The target is excinuclease ABC subunit C from Alphaproteobacteria.

Target sequence: MTEGAFLYIVRCADGSFYIGTTRTALEIRIAQHKAGTFDGYTCTRLPVTLVFSQWFDRVTDAIENERKLKKWSRAKKEAFIRGDFTALKELSARRSRHPPKPTEI

Starting antibody, heavy and light variable domains: VH: EVKLQQSGAELVKPGASVKLSCTASGFTALSLGTHWVKQRPGQGLEWIGRIYTLSGSTKYDPKFQGKATITVDMYSNIAYLRLTSLTSEDTAVYYCGRELSFDNDILWGAGTTVTVSS VL: DIELTQSPSSVPVTLGESVSISCRSSTSLLASNGITLLYWFLQRPGQSPQLLIYYASNRASGVSDRFSGSGSGTDFTLRISRVEAGDFGVYYCLQRFDGISTFGSGTKLEIK

The predicted pose of the binder on its target:
Amino acid sequence: MTEGAFLYIVRCADGSFYIGTTRTALEIRIAQHKAGTFDGYTCTRLPVTLVFSQWFDRVTDAIENERKLKKWSRAKKEAFIRGDFTALKELSARRSRHPPKPTEI
Amino acid sequence: EVKLQQSGAELVKPGASVKLSCTASGFTALSLGTHWVKQRPGQGLEWIGRIYTLSGSTKYDPKFQGKATITVDMYSNIAYLRLTSLTSEDTAVYYCGRELSFDNDILWGAGTTVTVSS
Amino acid sequence: DIELTQSPSSVPVTLGESVSISCRSSTSLLASNGITLLYWFLQRPGQSPQLLIYYASNRASGVSDRFSGSGSGTDFTLRISRVEAGDFGVYYCLQRFDGISTFGSGTKLEIK
Repeated sequence: MTEGAFLYIVRCADGSFYIGTTRTALEIRIAQHKAGTFDGYTCTRLPVTLVFSQWFDRVTDAIENERKLKKWSRAKKEAFIRGDFTALKELSARRSRHPPKPTEI
Repeated sequence: EVKLQQSGAELVKPGASVKLSCTASGFTALSLGTHWVKQRPGQGLEWIGRIYTLSGSTKYDPKFQGKATITVDMYSNIAYLRLTSLTSEDTAVYYCGRELSFDNDILWGAGTTVTVSS
Repeated sequence: DIELTQSPSSVPVTLGESVSISCRSSTSLLASNGITLLYWFLQRPGQSPQLLIYYASNRASGVSDRFSGSGSGTDFTLRISRVEAGDFGVYYCLQRFDGISTFGSGTKLEIK
């Protein structure tokens, strides 16, 4: 499969985020989320609002960027969604300054 | 309002390397994709390649394989284009373009002139 | 390996006239989700490119309704009605199908 896909983020009622990809029309996928007929996570946290979408020219690139974004804290996701790159840089620098977790050498 | 600031003009000798930058700043404009485009004097636009920010995944037009390297600093919102083994054929204006969320628009910088002269 | 062929290479136009510019793709640009990955840009003299049309027919934000894109599959047209002084420059089509983009060779719109 060489075609692209949308990467999208919805904000849920509890303030959490769901991040997904779709090769289908984005409007259809978002309607499924809003109707509670697509995914167990979002269906129990309605209403949801689309807060980010971007077309990727290859589905594998959309999936890889989705995987990376999912690992971010809620604070980083919020900074990204509002386009606050100053905050995003600060949140990333703060993490890099923290001592290693206790389970590390 | 999103602004793209490209680095200043470069005058370089054949065989050298150069690294151009493109910094996005301003209001909220979400972007995970950056493109680079070349335009030689009096010529058309040539797509060089693009990078997706979080994965670092790149694609290049085959004629730029080995010539161009695109990188991004994901937390500083800066994209880079490195050109190596410069020849007179590399003399051009280089534009960066940032994909914008929702609008499917591409915001372009003003361009950086690279002149390769012996 | 997708090639875009633009025609004509230049077209002289009188202010107030309408003009059509053609772009043909070597392969279909229609994705399975119904999106056609064809874009139109204008580059005015001494300026960076400006996006006019995305997905073959959608105008970018702030672009005059004098610009309209049409076509599907492999054959695309940009129509410019009531040409104004700011419309002169070189028009490029671009495809984004399958990860490697290409520009067409360009069509120069110039004062007759």

Every structure and outcome described here is a model prediction, not a measurement, so real experiments could turn out differently.

## Trial 1: heavy F102L

The change F102L sits in CDR-H3 of the heavy chain (residues are numbered sequentially along each chain). The mutant is superior to the starting design by the score, and it becomes the parent sequence. Heavy Phe102 lies against the target's Leu50, Val51 and Phe52, and its backbone hydrogen-bonds with the backbone of target Ser53. Leu102 keeps all of that and also touches the Ser53 side. A likely reason is that a smaller, flexible greasy side chain suits this aliphatic stretch at least as well as an aromatic ring.

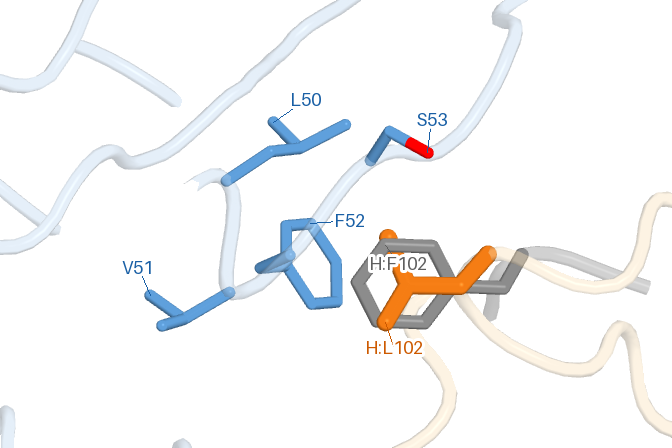
Heavy F102L with the old side chain in gray, the new one in orange, and target residues Leu50, Val51, Phe52 and Ser53 in blue. Each close-up shows one of several predicted models, with close polar atoms joined by dashes; the description keeps to bonds found in a majority of the models.

## Trial 2: heavy Y52L + heavy L102V

Two heavy-chain changes come together: Y52L in CDR-H2 and L102V in CDR-H3. This mutant is strongly disfavored by the calculation, and the parent sequence stays. In the parent, heavy Tyr52 rests on the target's Phe56, Asp57 and Asp61, and its side chain hydrogen-bonds to Asp57, both backbone and side chain. Heavy Leu102 covers Leu50, Val51 and Phe52. The model finds no dependable placement for the mutant, so there are no new contacts to read. Leucine cannot form tyrosine's hydrogen bonds, which may matter, but the pair leaves the blame unassigned.

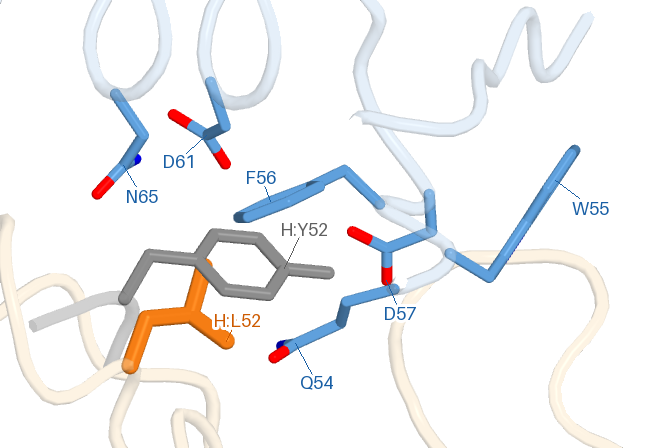
Heavy Y52L, with target residues Gln54, Trp55, Phe56, Asp57, Asp61 and Asn65.

## Trial 3: light A31R + light Y55L

Both changes are in the light chain: A31R in CDR-L1 and Y55L in CDR-L2. The modelled interaction gets much weaker, and the parent sequence is kept. Light Ala31 only grazes the target's Glu3, while Arg31 lies against it and its side chain hydrogen-bonds to the backbone of Thr2. Light Tyr55 makes slight contact with Phe6 and Trp55; Leu55 holds on to nothing steadily. Elsewhere, light Asn33 no longer rests on Thr24. An arginine beside a glutamate looks attractive on charge grounds, so the listed contacts do not account for so large a drop.

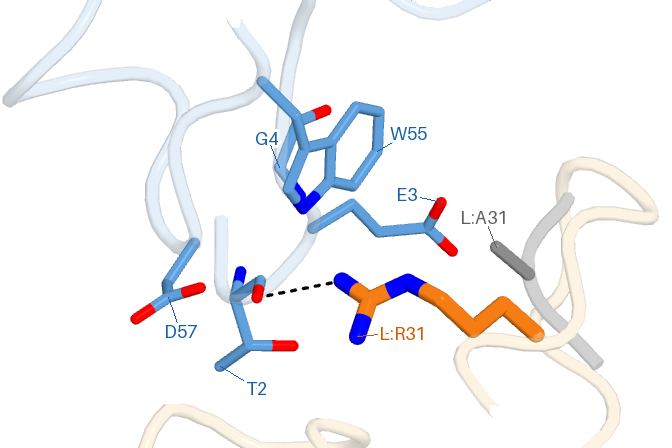
Light A31R, with target residues Thr2, Glu3, Gly4, Trp55 and Asp57.

## Trial 4: heavy L30I + light G99A

One change falls in each chain: L30I in heavy CDR-H1 and G99A in light CDR-L3. The mutant is superior by the score and replaces the parent sequence. Heavy Leu30 sits against the target's Phe80, while Ile30 reaches Phe52, Phe80 and Ile81. On the light chain, Gly99 just brushes Asp57, whereas Ala99 rests on Arg58. Both changes bring a little more nonpolar contact, a plausible source of the gain, though the trial cannot divide the credit between them.

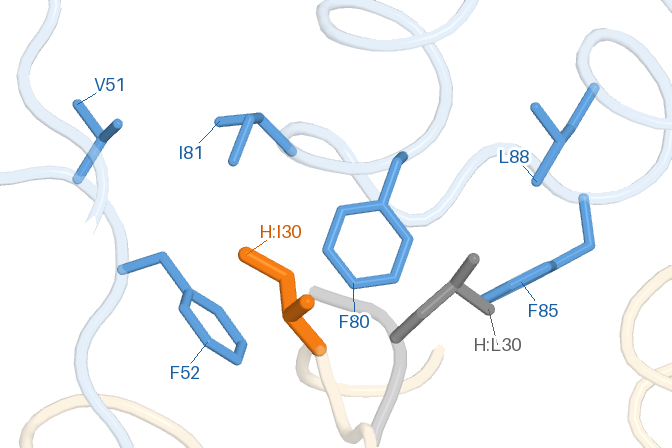
Heavy L30I, with target residues Val51, Phe52, Phe80, Ile81, Phe85 and Leu88.

## Trial 5: heavy I30F

The single change I30F revisits the same CDR-H1 position. It is disfavored by the calculation, so isoleucine remains in the parent sequence. Where heavy Ile30 touches the target's Phe52, Phe80 and Ile81, Phe30 touches Phe80 and Phe85 instead. Two other contacts also go: the backbone hydrogen bond from heavy Ser55 to Asn65, and the packing of light Ile35 on Trp55. Phenylalanine is just as greasy but bulkier, so size is the likelier problem here.

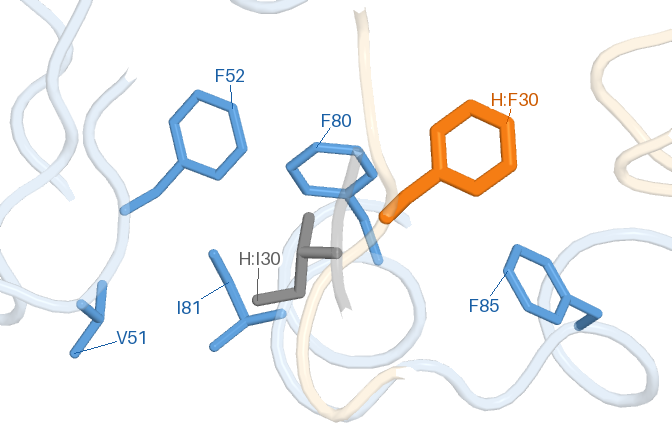
Heavy I30F, with target residues Val51, Phe52, Phe80, Ile81 and Phe85.

## Trial 6: heavy L54K + light A31H

Here L54K in heavy CDR-H2 is paired with A31H in light CDR-L1. The mutant is far inferior by the score, and the parent sequence carries on. Heavy Leu54 is well buried in the parent, lying against the target's Asn65, Lys68, Leu69 and Trp72 while its backbone hydrogen-bonds to Asn65. Light Ala31 only grazes Glu3. No trustworthy arrangement emerges for either new residue. A charged lysine is poorly suited to the greasy part of this pocket, a reasonable suspicion that the accompanying histidine keeps from being settled.

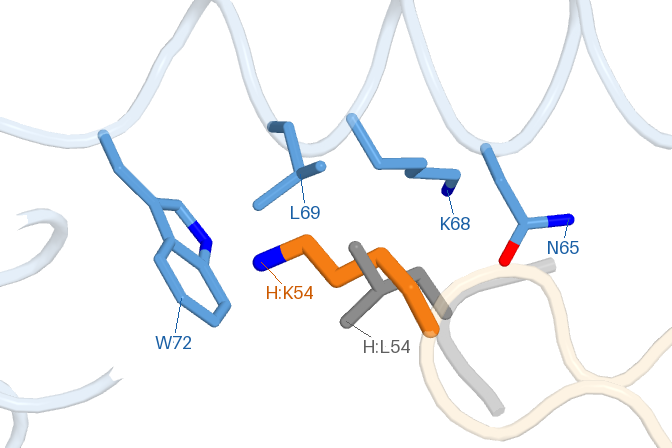
Heavy L54K laid onto the earlier design's pose, with target residues Asn65, Lys68, Leu69 and Trp72.

## Trial 7: heavy G33R + heavy L54F

The heavy chain takes G33R in CDR-H1 and L54F in CDR-H2. The modelled interaction becomes much weaker, and the parent sequence is unchanged. The antibody now settles on the target in a different pose. Gly33 had slight contact with the target's Gln54; Arg33 finds no lasting partner. Phe54 leaves Lys68, Leu69 and Trp72 for Gln54, Phe56, Asn65 and Phe80. Replacing glycine with a large charged residue may crowd the interface, but either change could be behind the shift.

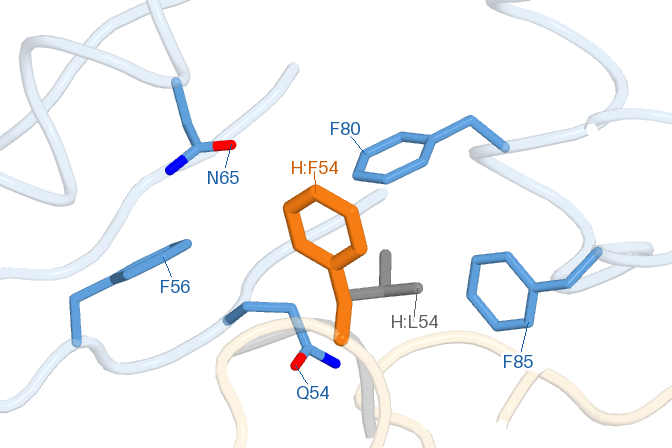
Heavy L54F, with the old binder laid onto the new pose and target residues Gln54, Phe56, Asn65, Phe80 and Phe85.

## Trial 8: heavy Y52F

In CDR-H2, Y52F removes only the hydroxyl group of heavy Tyr52. The mutant is inferior by the score, and tyrosine stays in the parent sequence. Phe52 still rests on the target's Phe56, Asp57 and Asp61, so the packing survives. What disappears is the pair of side-chain hydrogen bonds to Asp57, along with a backbone hydrogen bond from light Ser32 to Glu3. The comparison suggests that the polar hydroxyl is worth having beside the aspartate, even when the ring keeps its place.

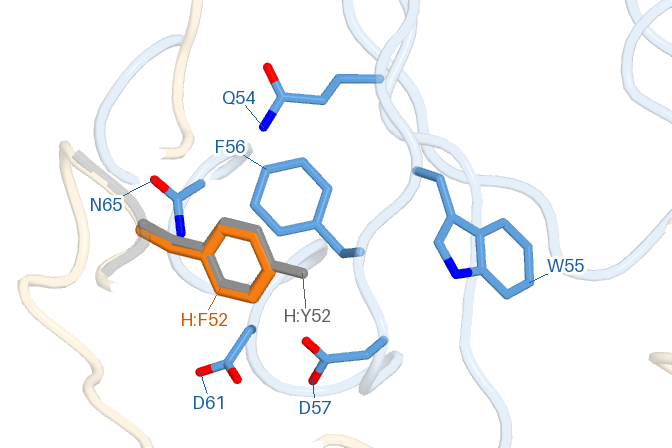
Heavy Y52F, with target residues Gln54, Trp55, Phe56, Asp57, Asp61 and Asn65.

## Trial 9: heavy L102I + light D98N

This mutant joins L102I in heavy CDR-H3 to D98N in light CDR-L3. By the score it is level with the parent sequence, which therefore stays. Ile102 keeps the target's Val51 and Phe52 and the backbone pairing with Ser53, but lets go of Leu50. Light Asp98 barely meets Asp57, while Asn98 lies against Met1. Heavy Glu99 also loses its hydrogen bond to Gln54. Leucine and isoleucine are close in size and greasiness, which fits the small net effect, though two changes could also be offsetting each other.

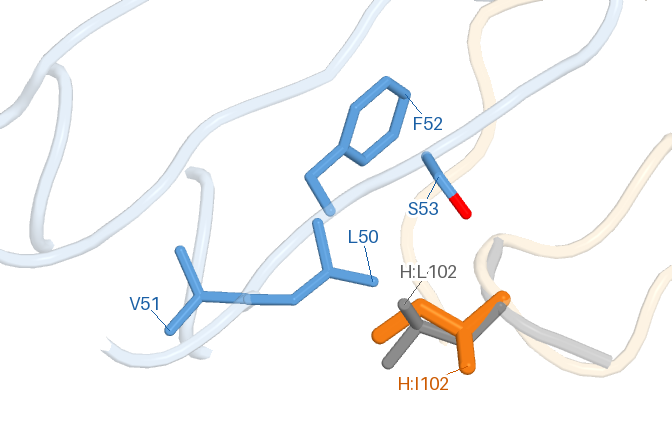
Heavy L102I, with target residues Leu50, Val51, Phe52 and Ser53.

## Trial 10: heavy I30L + heavy L54F

Two heavy-chain positions change: I30L in CDR-H1, which restores the starting residue there, and L54F in CDR-H2. The pair is disfavored by the calculation, and the parent sequence holds. On paper little is lost. Leu30 touches the same target residues as Ile30: Phe52, Phe80 and Ile81. Phe54 keeps Asn65, Lys68, Leu69 and Trp72, and its backbone hydrogen-bonds to Lys68 as well as Asn65. The contacts do not explain the decline, and neither change can be singled out.

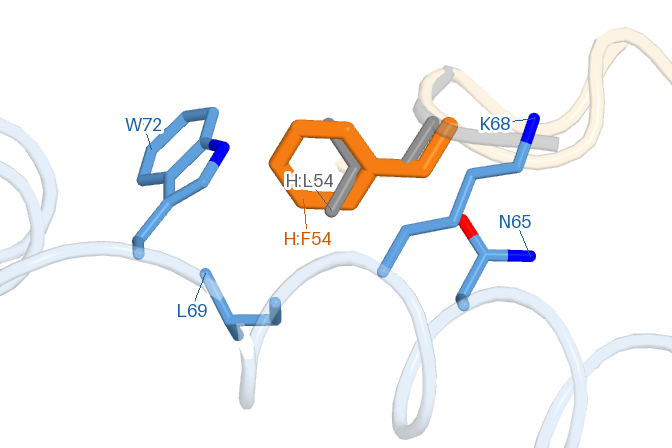
Heavy L54F, with target residues Asn65, Lys68, Leu69 and Trp72.

## Trial 11: heavy F27W + heavy Y52S

F27W in CDR-H1 and Y52S in CDR-H2 both alter the heavy chain. The modelled interaction is much weaker, and the parent sequence remains. Phe27 has only marginal contact with the target's Gly83, whereas Tyr52 packs on Phe56, Asp57 and Asp61 and hydrogen-bonds to Asp57. The mutant has no reliable modelled placement. Serine keeps a hydroxyl but gives up the aromatic ring, a probable handicap at position 52, although the added tryptophan may contribute too.

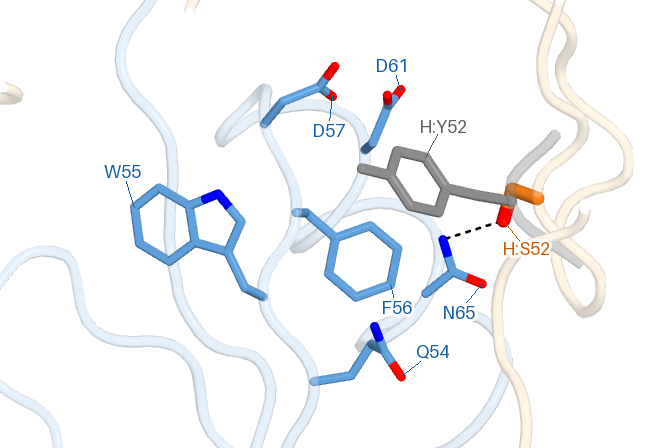
Heavy Y52S, with target residues Gln54, Trp55, Phe56, Asp57, Asp61 and Asn65.

## Trial 12: heavy S55T + heavy E99D

S55T in CDR-H2 and E99D in CDR-H3 are both conservative heavy-chain changes. The score hardly separates this mutant from the parent sequence, which is retained. Ser55 touches the target's Glu64 and hydrogen-bonds to Asn65 through both backbone and side chain; Thr55 packs on both residues without those bonds. Asp99 still rests on Gln54 but lacks the hydrogen bond that Glu99 makes. Extra packing from threonine may compensate for some of the lost polar contact.

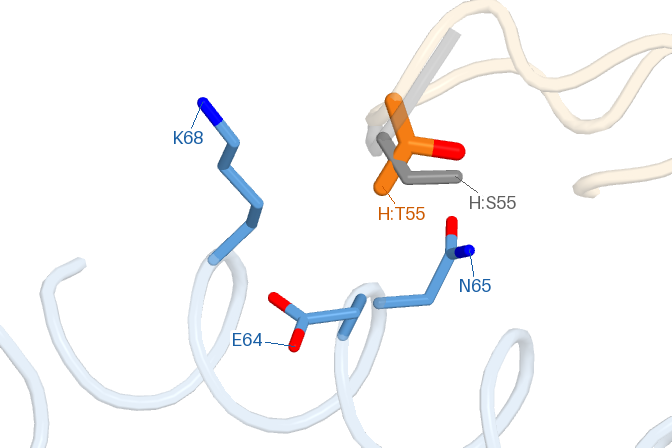
Heavy S55T, with target residues Glu64, Asn65 and Lys68.

## Trial 13: heavy G56D

G56D places a negative charge in heavy CDR-H2. The calculation sees no real difference, and the parent sequence stays. Neither Gly56 nor Asp56 has a steady contact with the target. Nearby, the backbone of heavy Leu54 gains a hydrogen bond to Lys68 while that of heavy Ser55 loses one to Asn65. A side chain pointing at no particular target residue would be expected to matter little.

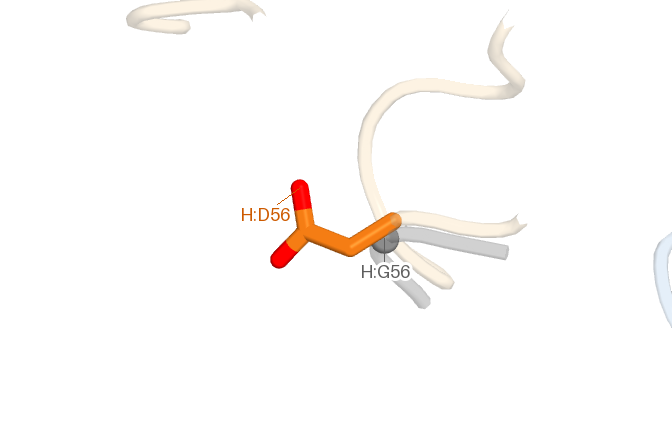
Heavy G56D, with no target residue close enough to be drawn.

## Trial 14: heavy Y52L

Y52L in heavy CDR-H2 now appears without a partner. It is strongly disfavored by the calculation, and Tyr52 stays in the parent sequence. The parent's packing on the target's Phe56, Asp57 and Asp61, and the side-chain hydrogen bonds to Asp57, have no dependable replacement, because the mutant is not confidently placed. This shows that the change is damaging by itself in the model. Leucine lacks both the ring and the hydroxyl, and losing the two together appears costlier than losing the hydroxyl alone.

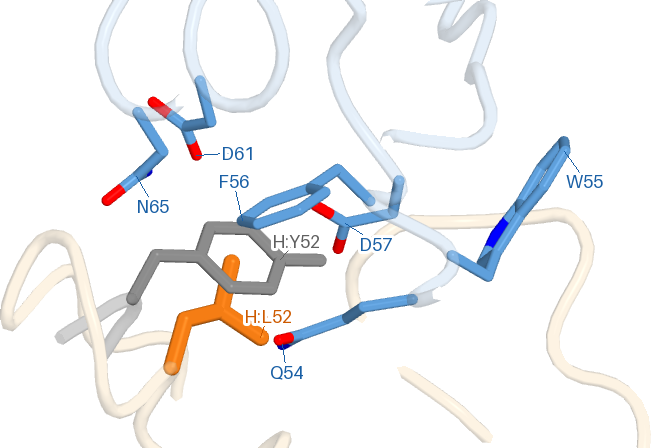
Heavy Y52L on its own, with target residues Gln54, Trp55, Phe56, Asp57, Asp61 and Asn65.

## Trial 15: heavy L32V + heavy L54E

The heavy chain changes at L32V in CDR-H1 and L54E in CDR-H2. The mutant is far inferior by the score, leaving the parent sequence in place. Leu32 lies among the target's Phe52, Phe56 and Phe80, with a backbone hydrogen bond to Gln54; Leu54 fills the site formed by Asn65, Lys68, Leu69 and Trp72. Neither replacement has a credible modelled position. Glutamate could in principle attract Lys68, yet its charge is a poor match for Leu69 and Trp72. Valine's smaller size may also cost contact, so the cause remains shared.

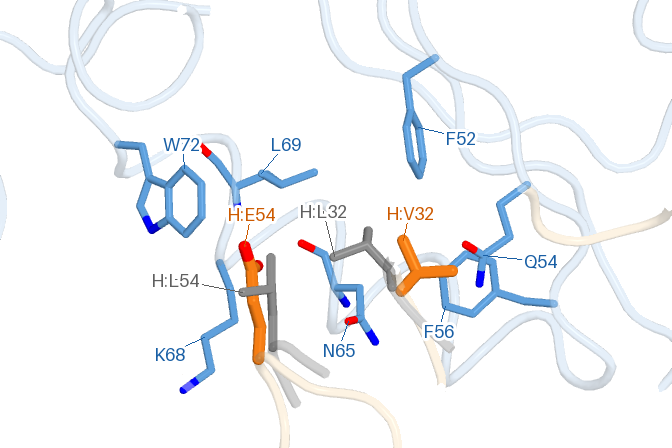
Heavy L32V and L54E laid onto the earlier design's pose, with target residues Phe52, Gln54, Phe56, Asn65, Lys68, Leu69 and Trp72.

## Trial 16: heavy T53Y

T53Y puts a much larger side chain in heavy CDR-H2. The mutant and the parent sequence are practically tied by the score, and the parent is kept. Thr53 merely skims the target's Asn65, and so does Tyr53; the added ring finds no new surface. Heavy Glu99 loses its hydrogen bond to Gln54. The position seems to lie at the edge of the interface, where bulk is tolerated but earns nothing.

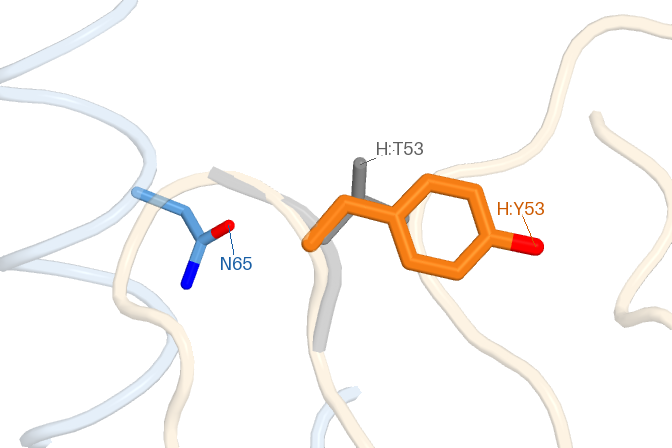
Heavy T53Y, with target residue Asn65.

## Trial 17: heavy S31L

S31L swaps a small polar residue for a greasy one in heavy CDR-H1. The modelled interaction gets much weaker, and the parent sequence stands. Ser31 has only light contact with the target's Gln54 and Phe80, and Leu31 has none that lasts. The larger losses are next door: heavy Leu32 gives up its backbone hydrogen bond to Gln54, and heavy Ser55 its backbone bond to Asn65. A bulky nonpolar side chain may disturb this loop, but the contacts alone do not fully explain the size of the drop.

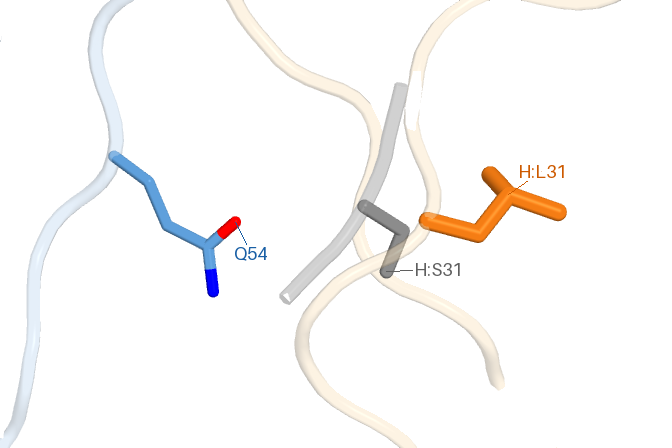
Heavy S31L, with target residue Gln54.

The best design overall is therefore the one from trial 4, carrying heavy F102L + heavy L30I + light G99A. By the score it is far superior to the starting design.

Final design, heavy and light variable domains: VH: EVKLQQSGAELVKPGASVKLSCTASGFTAISLGTHWVKQRPGQGLEWIGRIYTLSGSTKYDPKFQGKATITVDMYSNIAYLRLTSLTSEDTAVYYCGRELSLDNDILWGAGTTVTVSS VL: DIELTQSPSSVPVTLGESVSISCRSSTSLLASNGITLLYWFLQRPGQSPQLLIYYASNRASGVSDRFSGSGSGTDFTLRISRVEAGDFGVYYCLQRFDAISTFGSGTKLEIK

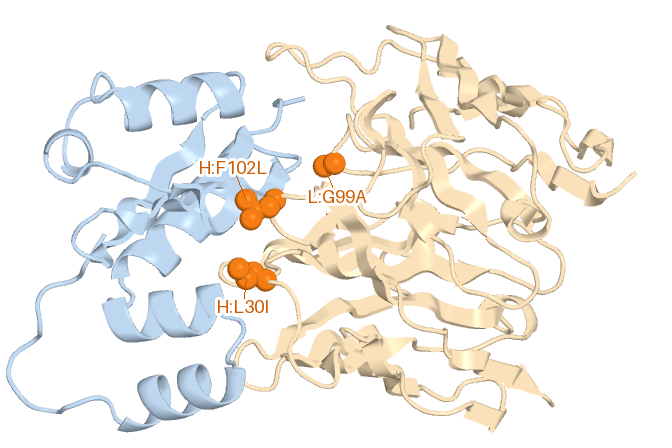
The whole final complex, with the target in pale blue, the binder in pale orange, and the side chains that differ from the start as orange spheres.

## What this target wants from a binder

The predictions favor a heavy chain that combines greasy contacts with a few well-placed polar ones. At heavy 102, a medium-sized aliphatic residue suits the target's Leu50, Val51 and Phe52: leucine improves on phenylalanine, and isoleucine looks equivalent, though it was tried only alongside another change. At heavy 30, isoleucine against Phe52, Phe80 and Ile81 is the favored choice. Phenylalanine is worse there, while the case against leucine is less certain because it always rests on paired changes.

Heavy 52 gives the clearest lesson. It wants tyrosine, whose ring covers Phe56 and whose side chain hydrogen-bonds to Asp57. Removing the hydroxyl hurts, and leucine hurts far more. Heavy Arg50, never varied, supports the same region through salt bridges with Asp57 and Asp61.

Heavy 54 appears to want leucine beside Leu69 and Trp72. Lysine, glutamate and phenylalanine all appear in losing mutants, but never alone. Heavy Leu32 likewise looks worth keeping among the target's phenylalanines, on thinner evidence.

Heavy 31 should not become leucine. Heavy 53 and 56 tolerate change without rewarding it, and conservative swaps at 55 and 99 together are neutral. On the light chain, alanine at 99 belongs to a winning pair, while arginine or histidine at 31 appears only in losing ones. The safest course the predictions suggest is to protect the tyrosine and the greasy core, and to avoid placing charge or extra bulk there.